Side-chain choices in a minibinder for a bacterial transcriptional activator

A tyrosine on one of the target's helices marks this site, meeting both a helix and a strand of the binder. The target is a bacterial DNA-binding transcriptional activator, and the binder is a 66-residue minibinder. All structures and binding outcomes here are computed, not measured.

Target sequence: MKDNHEMIKINSLSEIKKVGNKPFKVIIDTYHNHILDEEAIKFLEKLDAERIIVLAPYHISKLKAKAPIYFVSRKESIKNLLEITYGKHLPHKNSQLCFSHNQFKIMQLILKNKNESNITSTLNISQQTLKIQKFNIMYKLKLRRMSDIVTLGITSYF

Starting binder: MTLEEFKAAAKEAEENDALYEAIKNMSLSDYEGEGLANIIFIALIAYGTRELGDDDEDERIVYVSL

Predicted starting complex, target first:
């Protein structure tokens, strides 16, 4: 019946507890906060939802989530979003920038102004690995300097 | 679209199909903040009426604006 469809609008992940114990699907709109922080990703990985849709200009691969997580570009149609949300088809993965979770963590730390020593220690990676991953991130975002990530990087793709 | 405008549009669309057909091919990027959430809610009602039927379990969608 039409009254069986319920939409709850909230402004933070912590408010999801207001939904109670009934099964739900969740749509995360990253319009105002472009880069999900690691706390948010960990929350989504543990979230017991039927399906998680993240509206973002990127896709994060290799997440270890309990529920299916799909990344949907804001360039998509409303019809496609609904069909993905209700499980009628899968999103087309080639329409977005793709980052591994480790690359995404590097982006998060750089945005927090962490130096390279802190980044390598935090992620338990070598300086050479960090150099390679920074190059890959800059290449994907068409940056000439990693410091430009705040002003020109991911936000230009919204 | 305000909540009241949304309710009026949904009620005025006798089958919800006309409104859904009008918006289904619009890009998500055409809307911002509250507008996008409202359009998704309108589309949920129309899509649910068309595709899910009356026998389906309660459907709950949580929209999180970050």
């Amino acid at each position: 019946m039409k009254d069986n469809h319920e939409m709850i609008k909230i402004n933070s992940l912590s408010e999801i507890k207001k939904v109670g114990n009934k099964p739900f699907k969740v749509i995360i709109d990253t319009y105002h906060n472009h880069i999900l922080d690691e706390e948010a990703i960990k929350f989504l990985e543990k979230l017991d939802a039927e399906r998680i849709i993240v509206l973002a200009p990127y896709h994060i691969s290799k997440l270890k989530a309990k529920a299916p997580i799909y990344f949907v570009s804001r360039k998509e149609s409303i019809k496609n979003l609904l069909e993905i949300t209700y499980g009628k088809h899968l999103p087309h993965k080639n329409s977005q920038l793709c980052f591994s979770h480790n690359q995404f963590k590097i982006m998060q730390l750089i945005l927090k102004n962490k130096n390279e020593s802190n980044i390598t220690s935090t992620l338990n990676i070598s300086q050479q690995t960090l150099k390679i991953q920074k190059f890959n991130i800059m290449y994907k975002l068409k940056l000439r300097r990693m410091s430009d990530i705040v002003t020109l990087g991911i936000t230009s793709y919204f | 679209m305000t909540l009241e405008e949304f309710k009026a549009a949904a009620k005025e669309a006798e089958e919800n199909d006309a409104l859904y057909e009008a918006i289904k091919n619009m890009s998500l990027s055409d809307y911002e903040g509250e507008g996008l959430a409202n359009i998704i809610f309108i589309a949920l009602i129309a899509y649910g009426t068309r595709e899910l039927g009356d026998d389906d379990e309660d459907e709950r969608i949580v929209y999180v604006s970050l």

Residues belong to the binder unless identified as the target's. Each mutant is built on the best design so far, initially the starting binder, and only improvements carry forward.

1. Problem: How would binding shift with S27Y+E51Y+D54L? Solution: It is predicted to weaken. Loop residue S27 hydrogen-bonds to the backbone of target R74 and K75, whereas Y27 makes no lasting contact, and nearby K24 and M26 lose backbone bonds. L54 gains contact with target Y86, while Y51 stays free. A disturbed loop is a plausible cause, though no substitution is isolated.

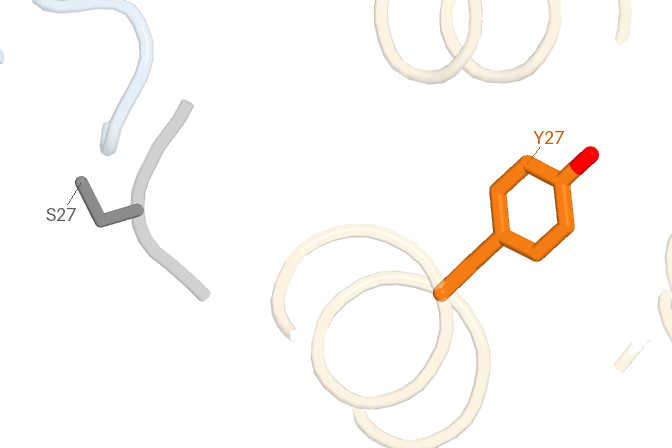
S27Y, with the old binder overlaid on the new pose: old side chain gray, new orange, and target residues, elsewhere blue, too distant to draw. The close-ups each come from a single predicted structure, whose polar contacts are dashed; the text follows the consensus of the predictions, so the two can differ.

2. Problem: Does K24M+L28Q+L44K bind more tightly or more loosely than the best design so far? Solution: More loosely, the model predicts. L28 nestles among target R74, E76, S77, I78 and L81; polar Q28 only grazes target Y31. M24 loses its backbone bonds to the target, and K44 keeps target Y86 but loses target L82. Sacrificing hydrophobic packing probably contributes.

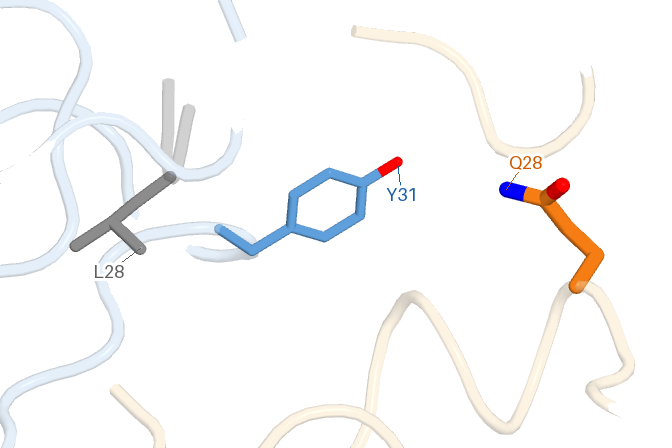
L28Q near target Y31, with the old binder overlaid on the new pose.

3. Problem: Would Y63E+L66Y make the binder better? Solution: Probably not; it looks unchanged. E63 trades a hydrogen bond to target D29 for a salt bridge with target K9, but sits near that aspartate's like charge. Terminal Y66 reaches target L13, L36 and A40 and hydrogen-bonds to target D37. Gains and losses may cancel.

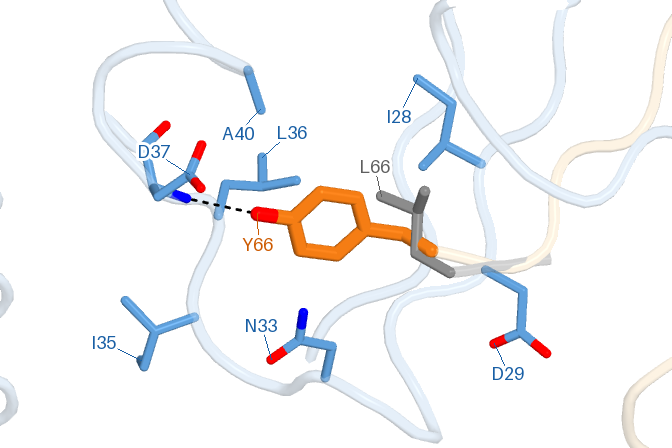
L66Y with target I28, D29, N33, L36, D37 and A40.

4. Problem: Can S27A out-bind the best design so far? Solution: No, it is predicted to fall short. Alanine lacks the hydroxyl that bonds to the backbone of target R74 and K75, and K24 and M26 again lose backbone bonds. Since small and large replacements share these losses, serine probably helps position the loop.

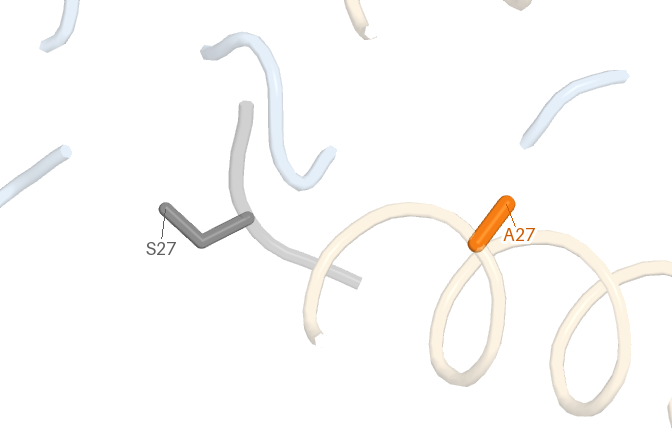
S27A, with the old binder overlaid on the new pose and no target residue within drawing range.

5. Problem: Does L28I+E51N+L52I improve binding? Solution: No, predicted binding stays about the same. I28 preserves the backbone bonds to target R74 and E76 and still touches target L81. I52 remains against target Y86, and N51 has no stable partner. Both leucine positions seem to accept a similar hydrophobic shape.

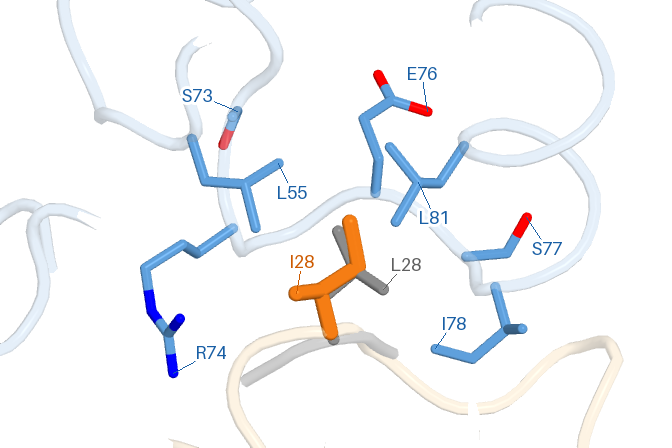
L28I among target L55, R74, E76, S77, I78 and L81.

6. Problem: Could F41L boost affinity for the target? Solution: No, binding is expected to stay level. This third-helix position rests against target M7 with either side chain, suggesting that the contact needs no aromatic ring.

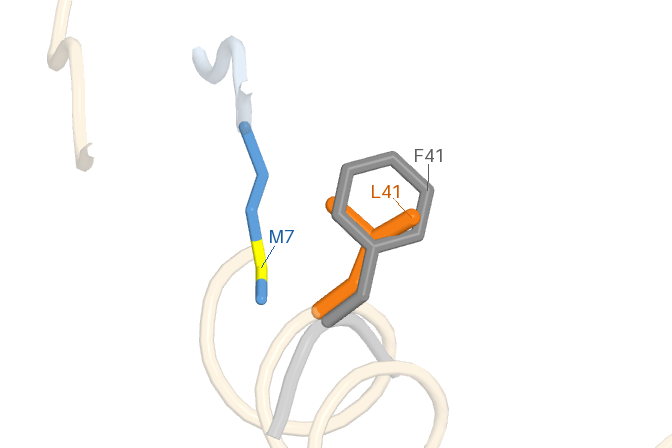
F41L beside target M7.

7. Problem: How would binding shift with Y47F+E51K? Solution: It is not expected to shift. On the third helix, F47 loses target E83 but retains target L82 and Y86, so the hydroxyl appears dispensable. E51 only brushes target K88 and K51 makes no lasting contact, which may explain why charge reversal is tolerated.

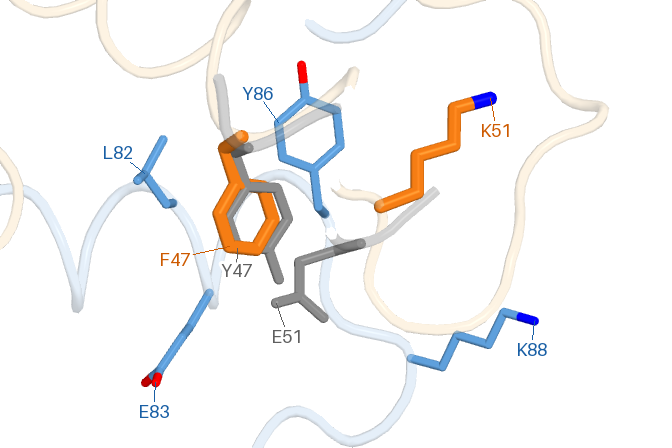
Y47F+E51K with target L82, E83, Y86 and K88.

8. Problem: Does A37E bind more tightly or more loosely than the best design so far? Solution: Neither; it is predicted to bind about as well. Like alanine, E37 touches target K9 from the third helix, and it adds a salt bridge. N38 meanwhile loses its hydrogen bond to that lysine, so one polar interaction may simply replace another.

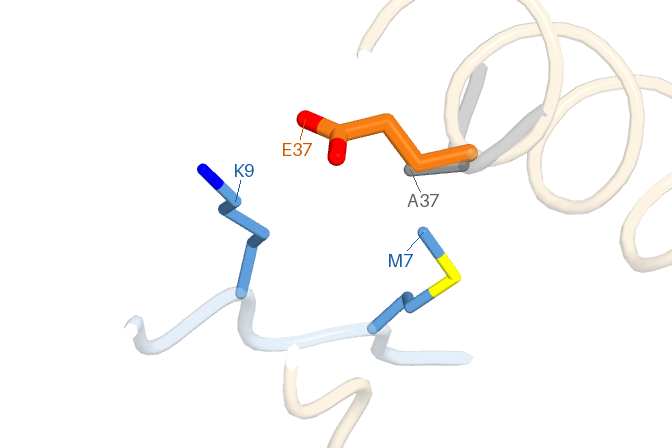
A37E beside target M7 and K9.

9. Problem: Would Y63N make the binder better? Solution: Probably not; it looks unchanged. N63 gives up tyrosine's contacts with target I27 and D29 but keeps target M7 and the backbone bonds to target I8 and I10. As with E63, strand pairing seems to matter more here than the side chain.

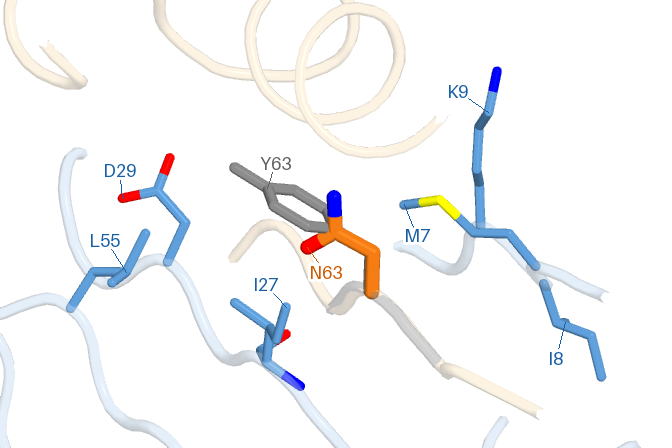
Y63N with target M7, I8, K9, I27 and D29.

10. Problem: Can F41N+L44P+V62R out-bind the best design so far? Solution: No, it is predicted to fall far short. The mutant cannot be placed reliably, so only the old contacts offer clues. V62 sits among target I10, V19, F24 and V26, an unlikely home for a long, charged arginine. Proline may distort the helix facing target L82 and Y86, and N41 removes a hydrophobic partner of target M7. Any could contribute.

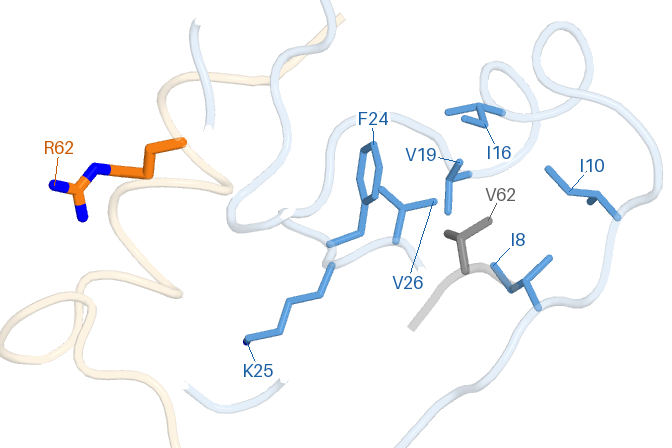
V62R overlaid on the earlier design's pose, with target I10, V19, F24 and V26.

11. Problem: Does I61Y improve binding? Solution: Yes, predicted binding goes up. This strand position keeps its backbone bonds to target E6 and I8, exchanges packing against target I27 for target M7 and K25, and gains a hydrogen bond to target Y86. Tyrosine's length and polar tip probably let it bridge the target's strands and helix. I61Y carries forward.

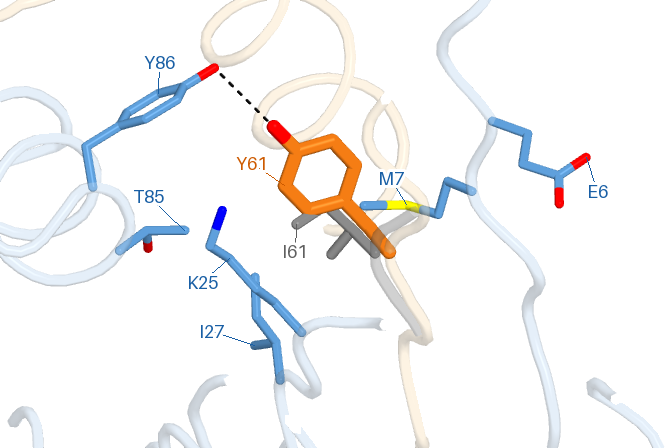
I61Y with target E6, M7, K25, I27, T85 and Y86.

12. Problem: Could A37L+L44A+E51P boost affinity? Solution: No, predicted binding goes down. L37 adds contact with target M7, but short A44 largely gives up leucine's packing against target L82, T85 and Y86. P51 has no stable target contact and may strain the third helix. Lost packing and helix distortion cannot be separated here.

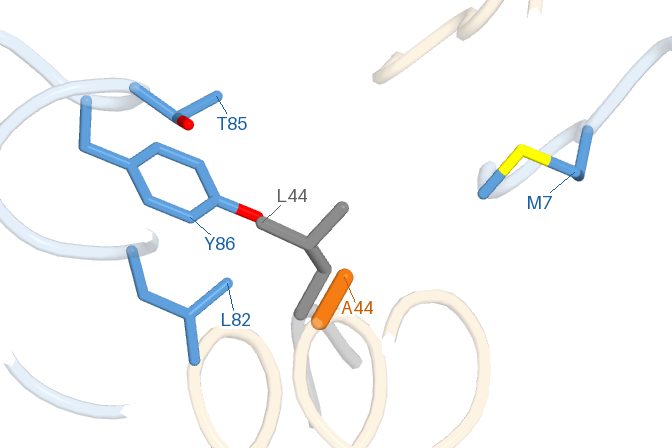
L44A with target M7, L82, T85 and Y86.

13. Problem: How would binding shift with I23Y+E32D+L36A? Solution: It is predicted to strengthen. Loop residue D32 settles against target Y31, which E32 only skims. Y23 has less contact with target I78 than isoleucine does, and position 36 remains marginal beside target D29 and R74. These contacts do not clearly explain the gain. All three substitutions carry forward.

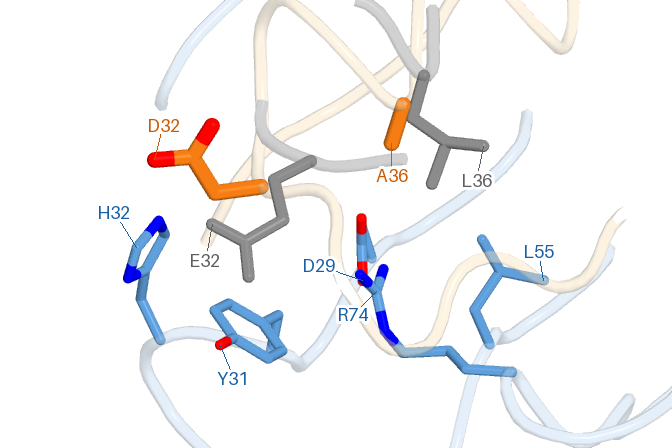
E32D+L36A with target D29, Y31, H32, L55 and R74.

14. Problem: Does L52F+E59K+Y61Q bind more tightly or more loosely than the best design so far? Solution: Far more loosely, by prediction. K59 loses glutamate's salt bridge to target K25 and its backbone bond to target E6. Q61 retains strand pairing but loses target K25, T85 and Y86. F52 keeps target Y86 and adds target K88, so the two strand substitutions are the likelier causes.

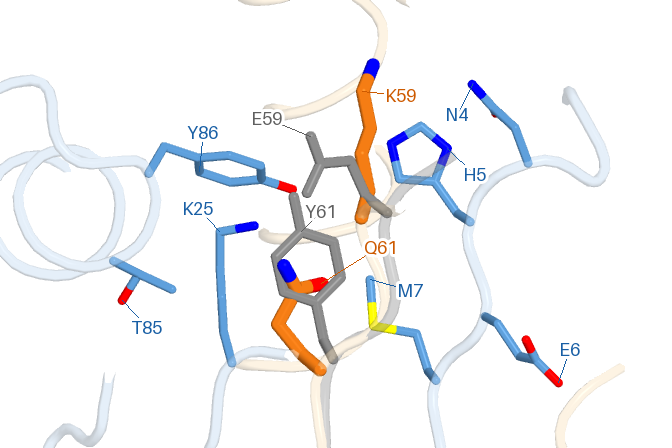
E59K+Y61Q with target H5, E6, M7, K25, T85 and Y86.

15. Problem: Would L3Q+Y23I make the binder better? Solution: Probably, yes. On the first helix, L3 scarcely reaches the target, whereas Q3 lies against target M7 and hydrogen-bonds to its backbone. Position 23 returns to isoleucine, still only grazing target I78. The amide's new bond is a plausible explanation, though it is not tested alone. Both substitutions carry forward.

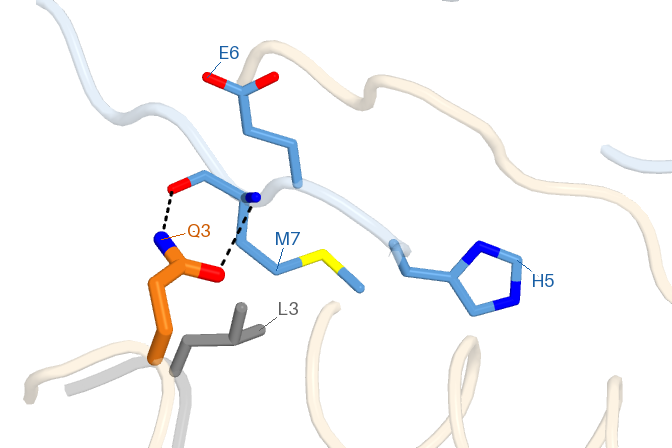
L3Q beside target H5, E6 and M7.

16. Problem: Can Q3R+A36E+V64I out-bind the best design so far? Solution: No, its predicted binding falls far short. R3 loses glutamine's hold on target M7. E36 forms a salt bridge with target R74 but approaches negatively charged target D29. I64 keeps its backbone bonds while trading target S12 and I16 for target L13 and V26. The lost bond, repulsion and extra bulk may each contribute.

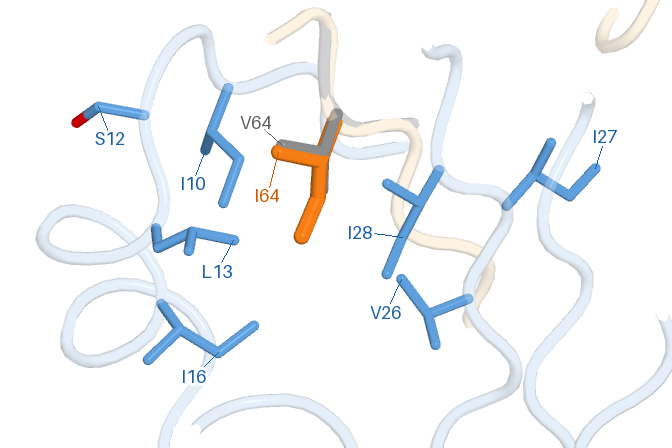
V64I among target I10, S12, L13, I16, V26 and I28.

The best design overall is mutant 15, which differs from the start by L3Q+E32D+L36A+I61Y. It is predicted to bind far better than the start, with a confidently modelled interface.

Final binder: MTQEEFKAAAKEAEENDALYEAIKNMSLSDYDGEGAANIIFIALIAYGTRELGDDDEDERYVYVSL

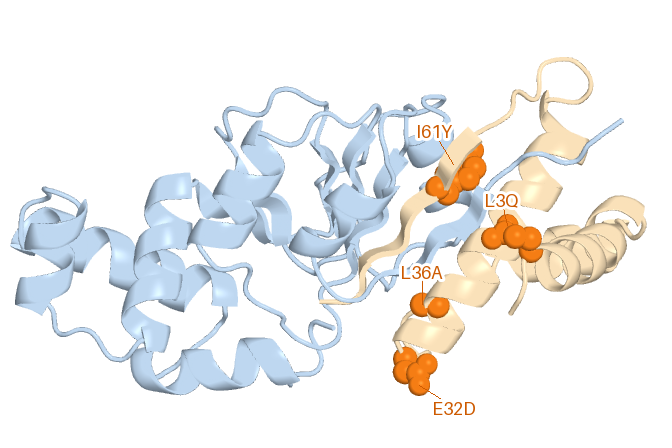
The final complex, with the target pale blue, the binder pale orange and side chains that differ from the start as orange spheres.

The predictions favor a binder strand, residues 59–65, paired with target E6–I10 on one side and target K25–D29 on the other. Tyrosine at 61, reaching target Y86, is the only improvement shown in isolation. The preferred strand also has glutamate at 59 facing target K25 and compact hydrophobic residues at 62 and 64, while 63 tolerates polar replacements.

Elsewhere, the predictions favor serine at 27, leucine or isoleucine at 28, a hydrophobic residue at 41 against target M7, and sizeable hydrophobic side chains at 44, 47 and 52 around target Y86. Glutamine at 3, aspartate at 32 and alanine at 36 are supported only in combination.

Removing the serine at 27 is disfavored on its own. The combined mutants also suggest avoiding proline in the third helix, polar residues at 28, small or charged ones at 44, glutamate at 36, and positive charge at 3, 59 or 62.